Q: The target is a DUF3870 domain-containing protein from Staphylococcus delphini, with this sequence: MGENNTILVTGFAQLPKGTPLYELHRHIACVLEIDLETAIITDASFNFILSTTNQFLSSLVIGYCLHDGIVELSKTIQTKFISGEQKALIQSINACFDRYQYFLERSRQ

The starting design is an 83-residue minibinder: SEESKEEVVELIRIFLQMYKEAVDQGNERKMRLVLLGFFLFIAEVENGDYNPAVVREMRSKVKDMSPEEIIELMEAYIERYEQ

Where does it sit?

A: Across the target's strands and the loops and helices beside them. Binder helix 1 meets target F12, H25 to H27 and S45 to N54. Helix 2 covers target L8 and V31 beside the acidic E33 and D43, while the following loop and helix 3 reach target R99, F103 and E3. All structures and binding outcomes here are computed from modelled interfaces rather than measured.

Q: Call the best design so far the parent sequence. Do the binder edits I14->N and E21->T favour binding or disfavour it?

A: They are predicted to disfavour it strongly. I14 rests against target H25, H27 and N47; asparagine hydrogen-bonds to H25 and N47 but loses H27. T21 gives up glutamate's contact with target S51 and hydrogen bond to N54. The new polar bonds apparently cannot repay those losses.

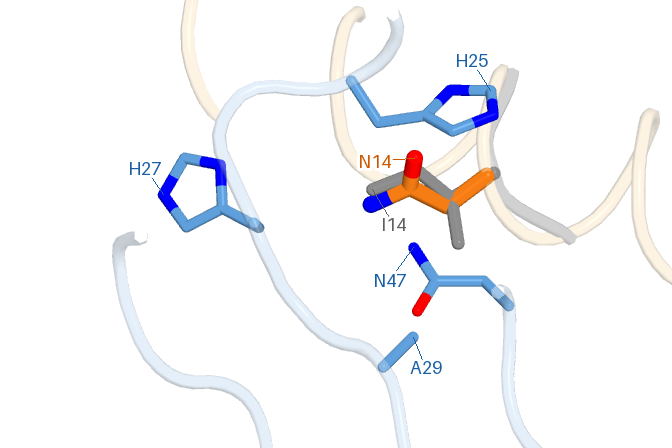
I14->N, with the old side chain gray, the new one orange, and target H25, H27, A29 and N47 blue. These views use one predicted model apiece and draw its polar contacts as dashes; the text follows the consensus of the predictions, so the two can differ.

Q: Which direction does affinity move with Q25->V, R29->S and L33->F?

A: Sharply downward, in the prediction. S29 loses the salt bridges to target E33 and D43, and V25 loses only glancing contact. F33 touches more of the target's strands, but binder K30 loses its salt bridge and E21 its hold on target S51 and N54. Lost charge pairing and extra bulk could both contribute.

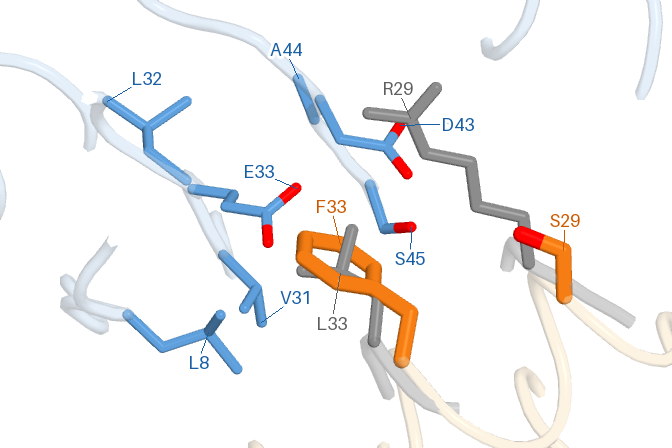
L33->F and R29->S with target L8, V31, E33 and D43.

Q: How does the variant with L11->I and R59->L stack up against the parent sequence?

A: Far behind on predicted binding. I11 keeps target F12 but misses H27, perhaps because it branches nearer the backbone. L59 cannot keep arginine's salt bridge to target E3, and binder V55 leaves target L8.

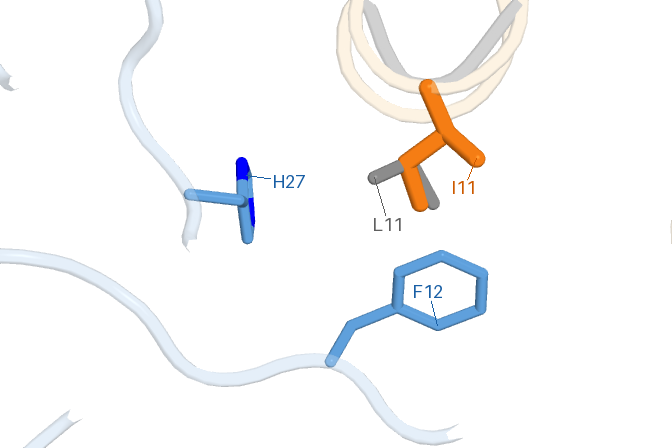
L11->I beside target F12 and H27.

Q: Do E44->Q and R59->S favour binding or disfavour it?

A: They disfavour it, as modelled. Q44 trades a salt bridge with target R99 for a hydrogen bond, S59 lets go of target E3, and binder V55 again leaves target L8. Removing complementary charges is the likely cost.

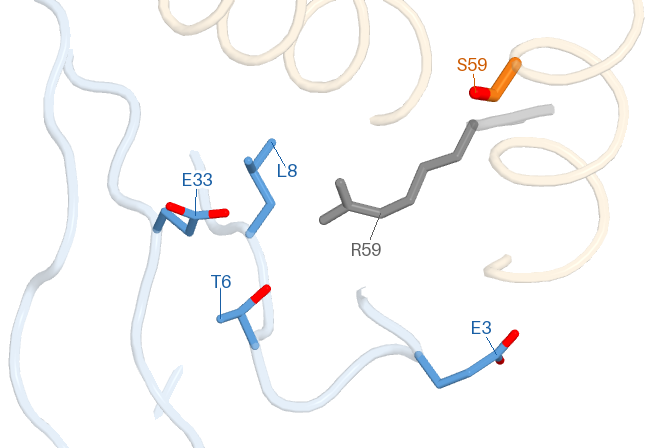
R59->S with target E3, T6, L8 and E33.

Q: Which way does affinity go with I14->T and V62->A?

A: Predicted affinity falls steeply. The smaller T14 keeps target N47 but loses H25 and H27, and binder R29 loses its bond to the target's T42 backbone. Position 62 has no lasting target contact either way. That points to position 14, though A62 could affect the binder's fold.

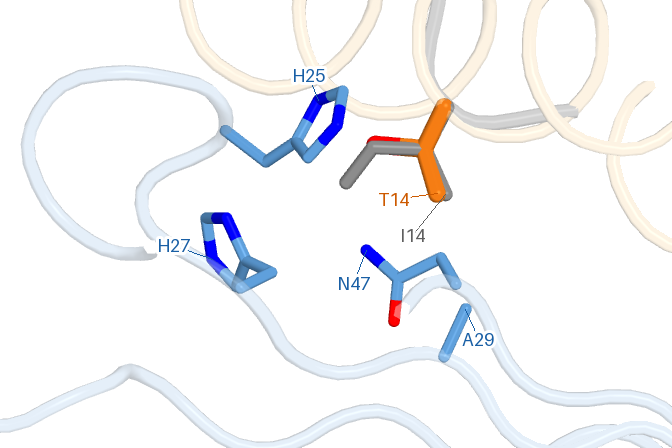
I14->T among target H25, H27, A29 and N47.

Q: How does a variant with E10->T, L11->E and Q17->T compare with the parent sequence?

A: Its computed binding is far behind. T10 loses the hydrogen bond to the target's R26 backbone, and E11 puts a charge against target F12 while losing H27. T17 touches target H25 but drops glutamine's hydrogen bonds to it and to the N47 and F48 backbone. Binder E21 also disengages, suggesting that helix 1 sits less well.

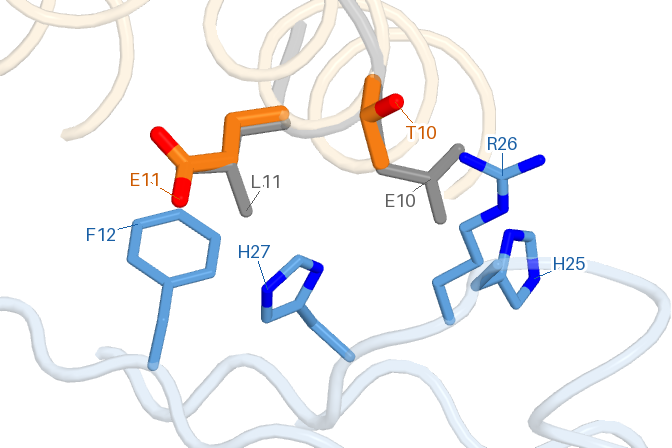
E10->T and L11->E with target F12, H25, R26 and H27.

Q: Do E7->R, R32->L and R59->K favour binding or disfavour it?

A: Neither, the predictions suggest. R7 only grazes target H27, which E7 rests on, and the salt bridges to target E3 disappear. However, L32 and K59 join binder L33 and L36 around target M1, and K59 bonds to the target's G2 backbone. Gains may offset losses, and the parent sequence stays.

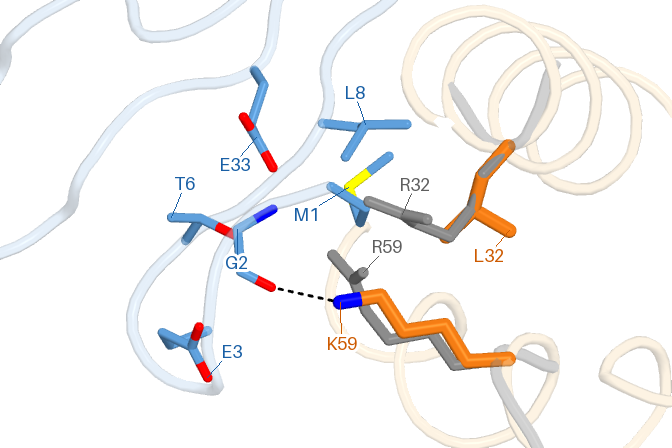
R59->K and R32->L near target M1, G2 and E3.

Q: Where does affinity move with E10->N, R13->F and E44->R?

A: Downward, as predicted. N10 swaps a bond to the target's R26 backbone for bonds to its H25 backbone and H27. F13 settles against target H25, while binder Q17 loses its hydrogen bond there. R44 replaces the salt bridge to target R99 with a like charge, a plausible source of repulsion.

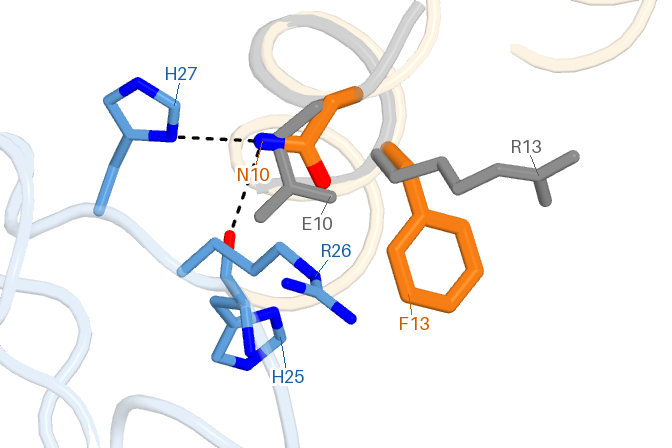
E10->N and R13->F beside target H25, R26 and H27.

Q: How does the variant with Q17->F and D49->Y stack up?

A: Ahead of the parent sequence on predicted binding. F17 exchanges glutamine's hydrogen bonds for packing against target L24, H25, N47 and F48. Y49 loses the salt bridge to target R106 and finds no lasting partner. The ring's fit at 17 is the likelier benefit, though neither edit is tested alone. Both carry forward.

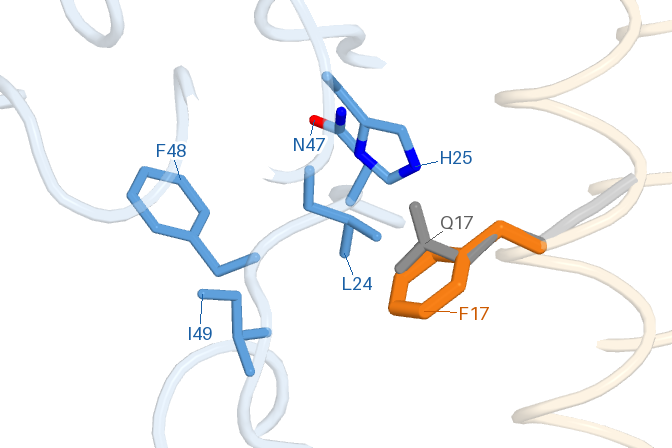
Q17->F with target L24, H25, N47, F48 and I49.

Q: Do M31->A and P52->A favour binding or disfavour it?

A: They are expected to disfavour it. Position 31 has no lasting target contact before or after, and A52 touches target F103 as proline does. Binder R29 loses some contact with target T42 and D43, while K30 gains target S45. The contacts offer no clear explanation.

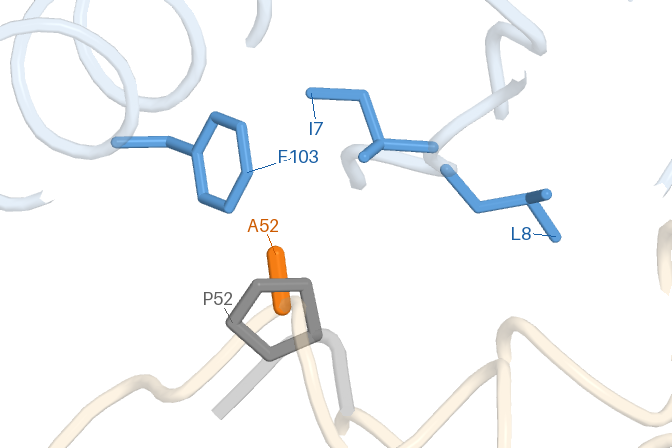
P52->A with target I7, L8 and F103.

Q: Which direction does affinity take with R29->E, L36->H and Y50->G?

A: Far downward, in the model. E29 abandons the salt bridges to target E33 and D43 and sets a negative charge near D43. G50 loses tyrosine's bond to the target's L8 backbone and its packing against R99, and binder P52 leaves target F103. Closer contact between H36 and target L8 apparently cannot compensate.

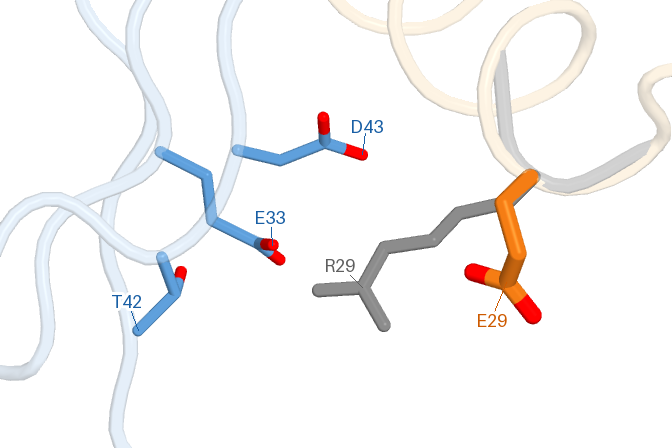
R29->E beside target E33, T42 and D43.

Q: How does the variant with E10->D, Y19->F and E21->Q compare with the parent sequence?

A: It comes out ahead on computed binding. D10 forms a salt bridge with target R26, where glutamate bonds to the backbone. Q21 keeps target S51 and N54 while moving its backbone hydrogen bond from S51 to I49, and binder F17 shifts from target L24 to I49. Position 19 stays off the interface. A better fit along these loops may explain the gain, and all three edits join the parent sequence.

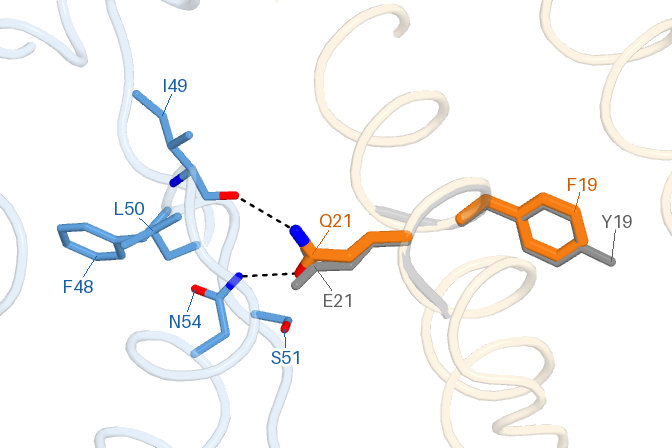
E21->Q and Y19->F with target F48, I49, L50, S51 and N54.

Q: Do Y50->E, V55->Q and R59->E favour binding or disfavour it?

A: They disfavour it, by prediction. E50 loses the target's L8 backbone and R99, and Q55 merely brushes target L8, where valine packs. E59 forfeits arginine's links to target E3, T6 and E33, probably because an acid is unwelcome in that acidic region.

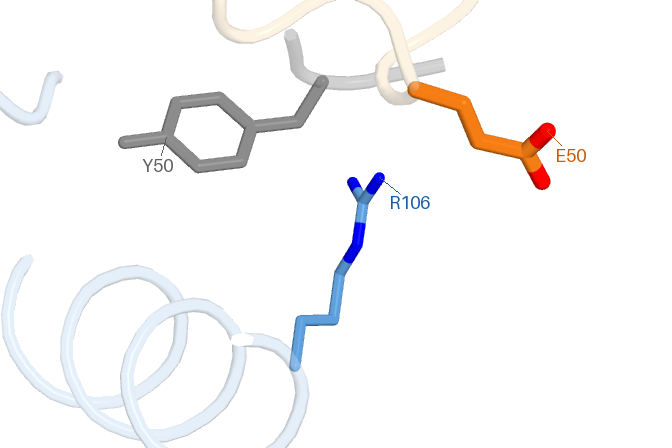
Y50->E with target R106, the old binder overlaid on the new pose.

Q: Which way does affinity move with R29->Y, K30->E and L33->V?

A: Predicted affinity drops sharply. Y29 hydrogen-bonds to target E33 but cannot form arginine's salt bridges. E30 bonds to target S45 yet faces D43 with a like charge, where lysine pairs with it. V33 seems too short for the patch around target L8 and V31 that leucine covers.

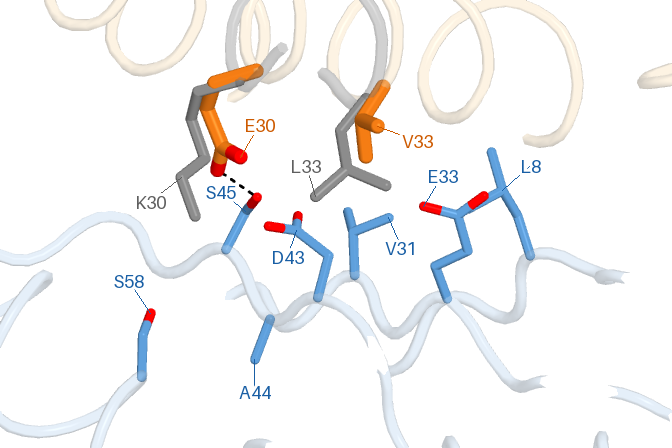
L33->V and K30->E with target L8, V31, D43 and S45.

Q: How does the variant with P52->A and V55->Q stack up?

A: Behind the parent sequence on modelled binding. A52 keeps target F103, and Q55 keeps target L8 while adding I7 and a bond to the L8 backbone. Binder R59, however, loses its salt bridge to target E3, and K30 leaves target S45. Those losses, or the loss of proline's rigidity, may outweigh the additions.

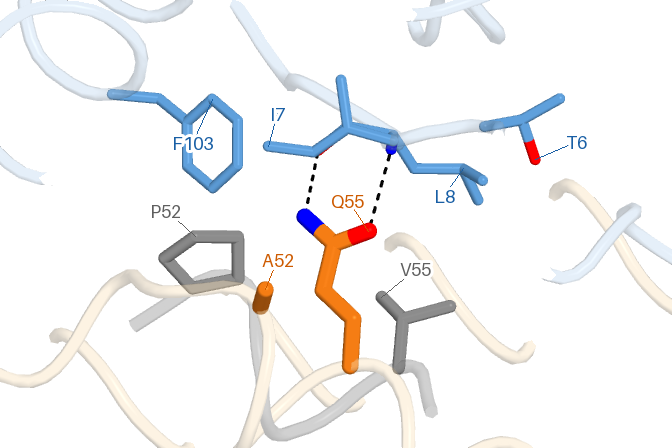
V55->Q and P52->A near target T6, I7, L8 and F103.

Q: Do Y50->E and P52->A favour binding or disfavour it?

A: The prediction is that they disfavour it. E50 only skims target R106 instead of holding L8 and R99, and A52 loses target F103. Binder V55 leaves target L8 and R59 loses its bridge to target E3, suggesting that this region loosens.

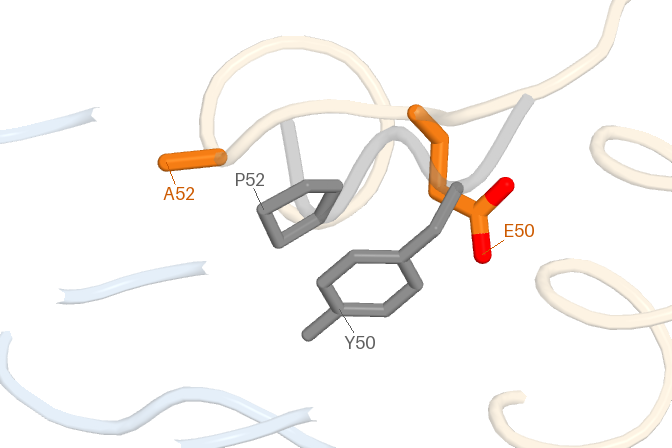
Y50->E and P52->A, with the old binder overlaid on the new pose.

Q: Where does affinity go with V8->T, E44->D and V55->Q?

A: Downward, as computed. Binder position 8 stays off the interface, and D44 keeps the salt bridge to target R99. Q55 trades packing on target L8 for contact with I7 and bonds to the T6 and L8 backbone. Binder Y50 gains target F103 but loses R99 and the L8 backbone, perhaps displaced by Q55. Binder E6 also loses its bridge to target R26.

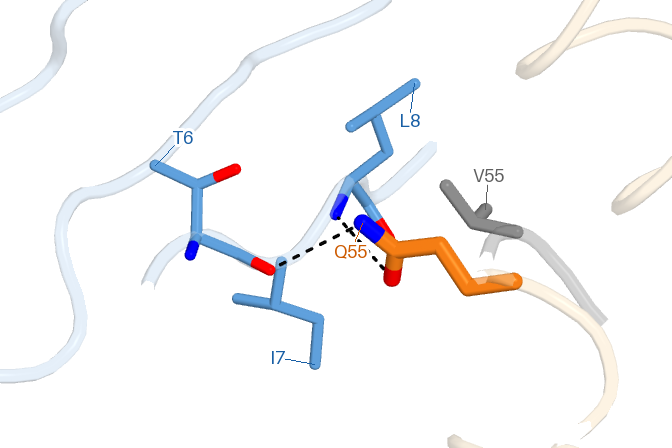
V55->Q beside target T6, I7 and L8.

Q: Which design is best overall?

A: The one carrying E10->D, Q17->F, Y19->F, E21->Q and D49->Y. It is predicted to bind far better than the start, with a confidently modelled interface: SEESKEEVVDLIRIFLFMFKQAVDQGNERKMRLVLLGFFLFIAEVENGYYNPAVVREMRSKVKDMSPEEIIELMEAYIERYEQ

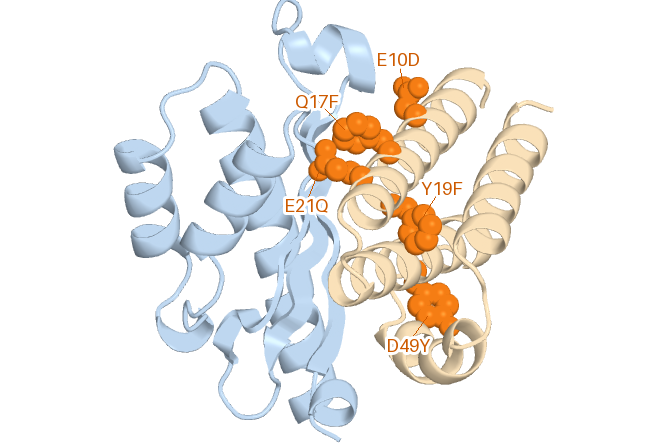
The whole final complex, with the target pale blue, the binder pale orange and the side chains that differ from the start as orange spheres.

Q: What does this target want from a binder?

A: The predictions favour a nonpolar centre edged with matching charges, though grouped edits make each position's role an inference. On binder helix 1, that means L11 and I14 against the target's F12, H25 and H27 surface, an aromatic ring at 17 against target N47 to I49, and a side chain at 21 long enough to hydrogen-bond to target N54. At binder position 33, leucine seems the best-suited size for the target's strands. Binder Y50, P52 and V55 together hold target L8, R99 and F103.

Around the edge, the predictions favour positive residues at binder 29, 30 and 59, facing the target's acidic E3, E33 and D43, and acids at binder 10 and 44, facing target R26 and R99. They argue against placing like charges together, shortening the packing side chains, or making binder positions 11, 14 and 55 polar, even when that adds hydrogen bonds.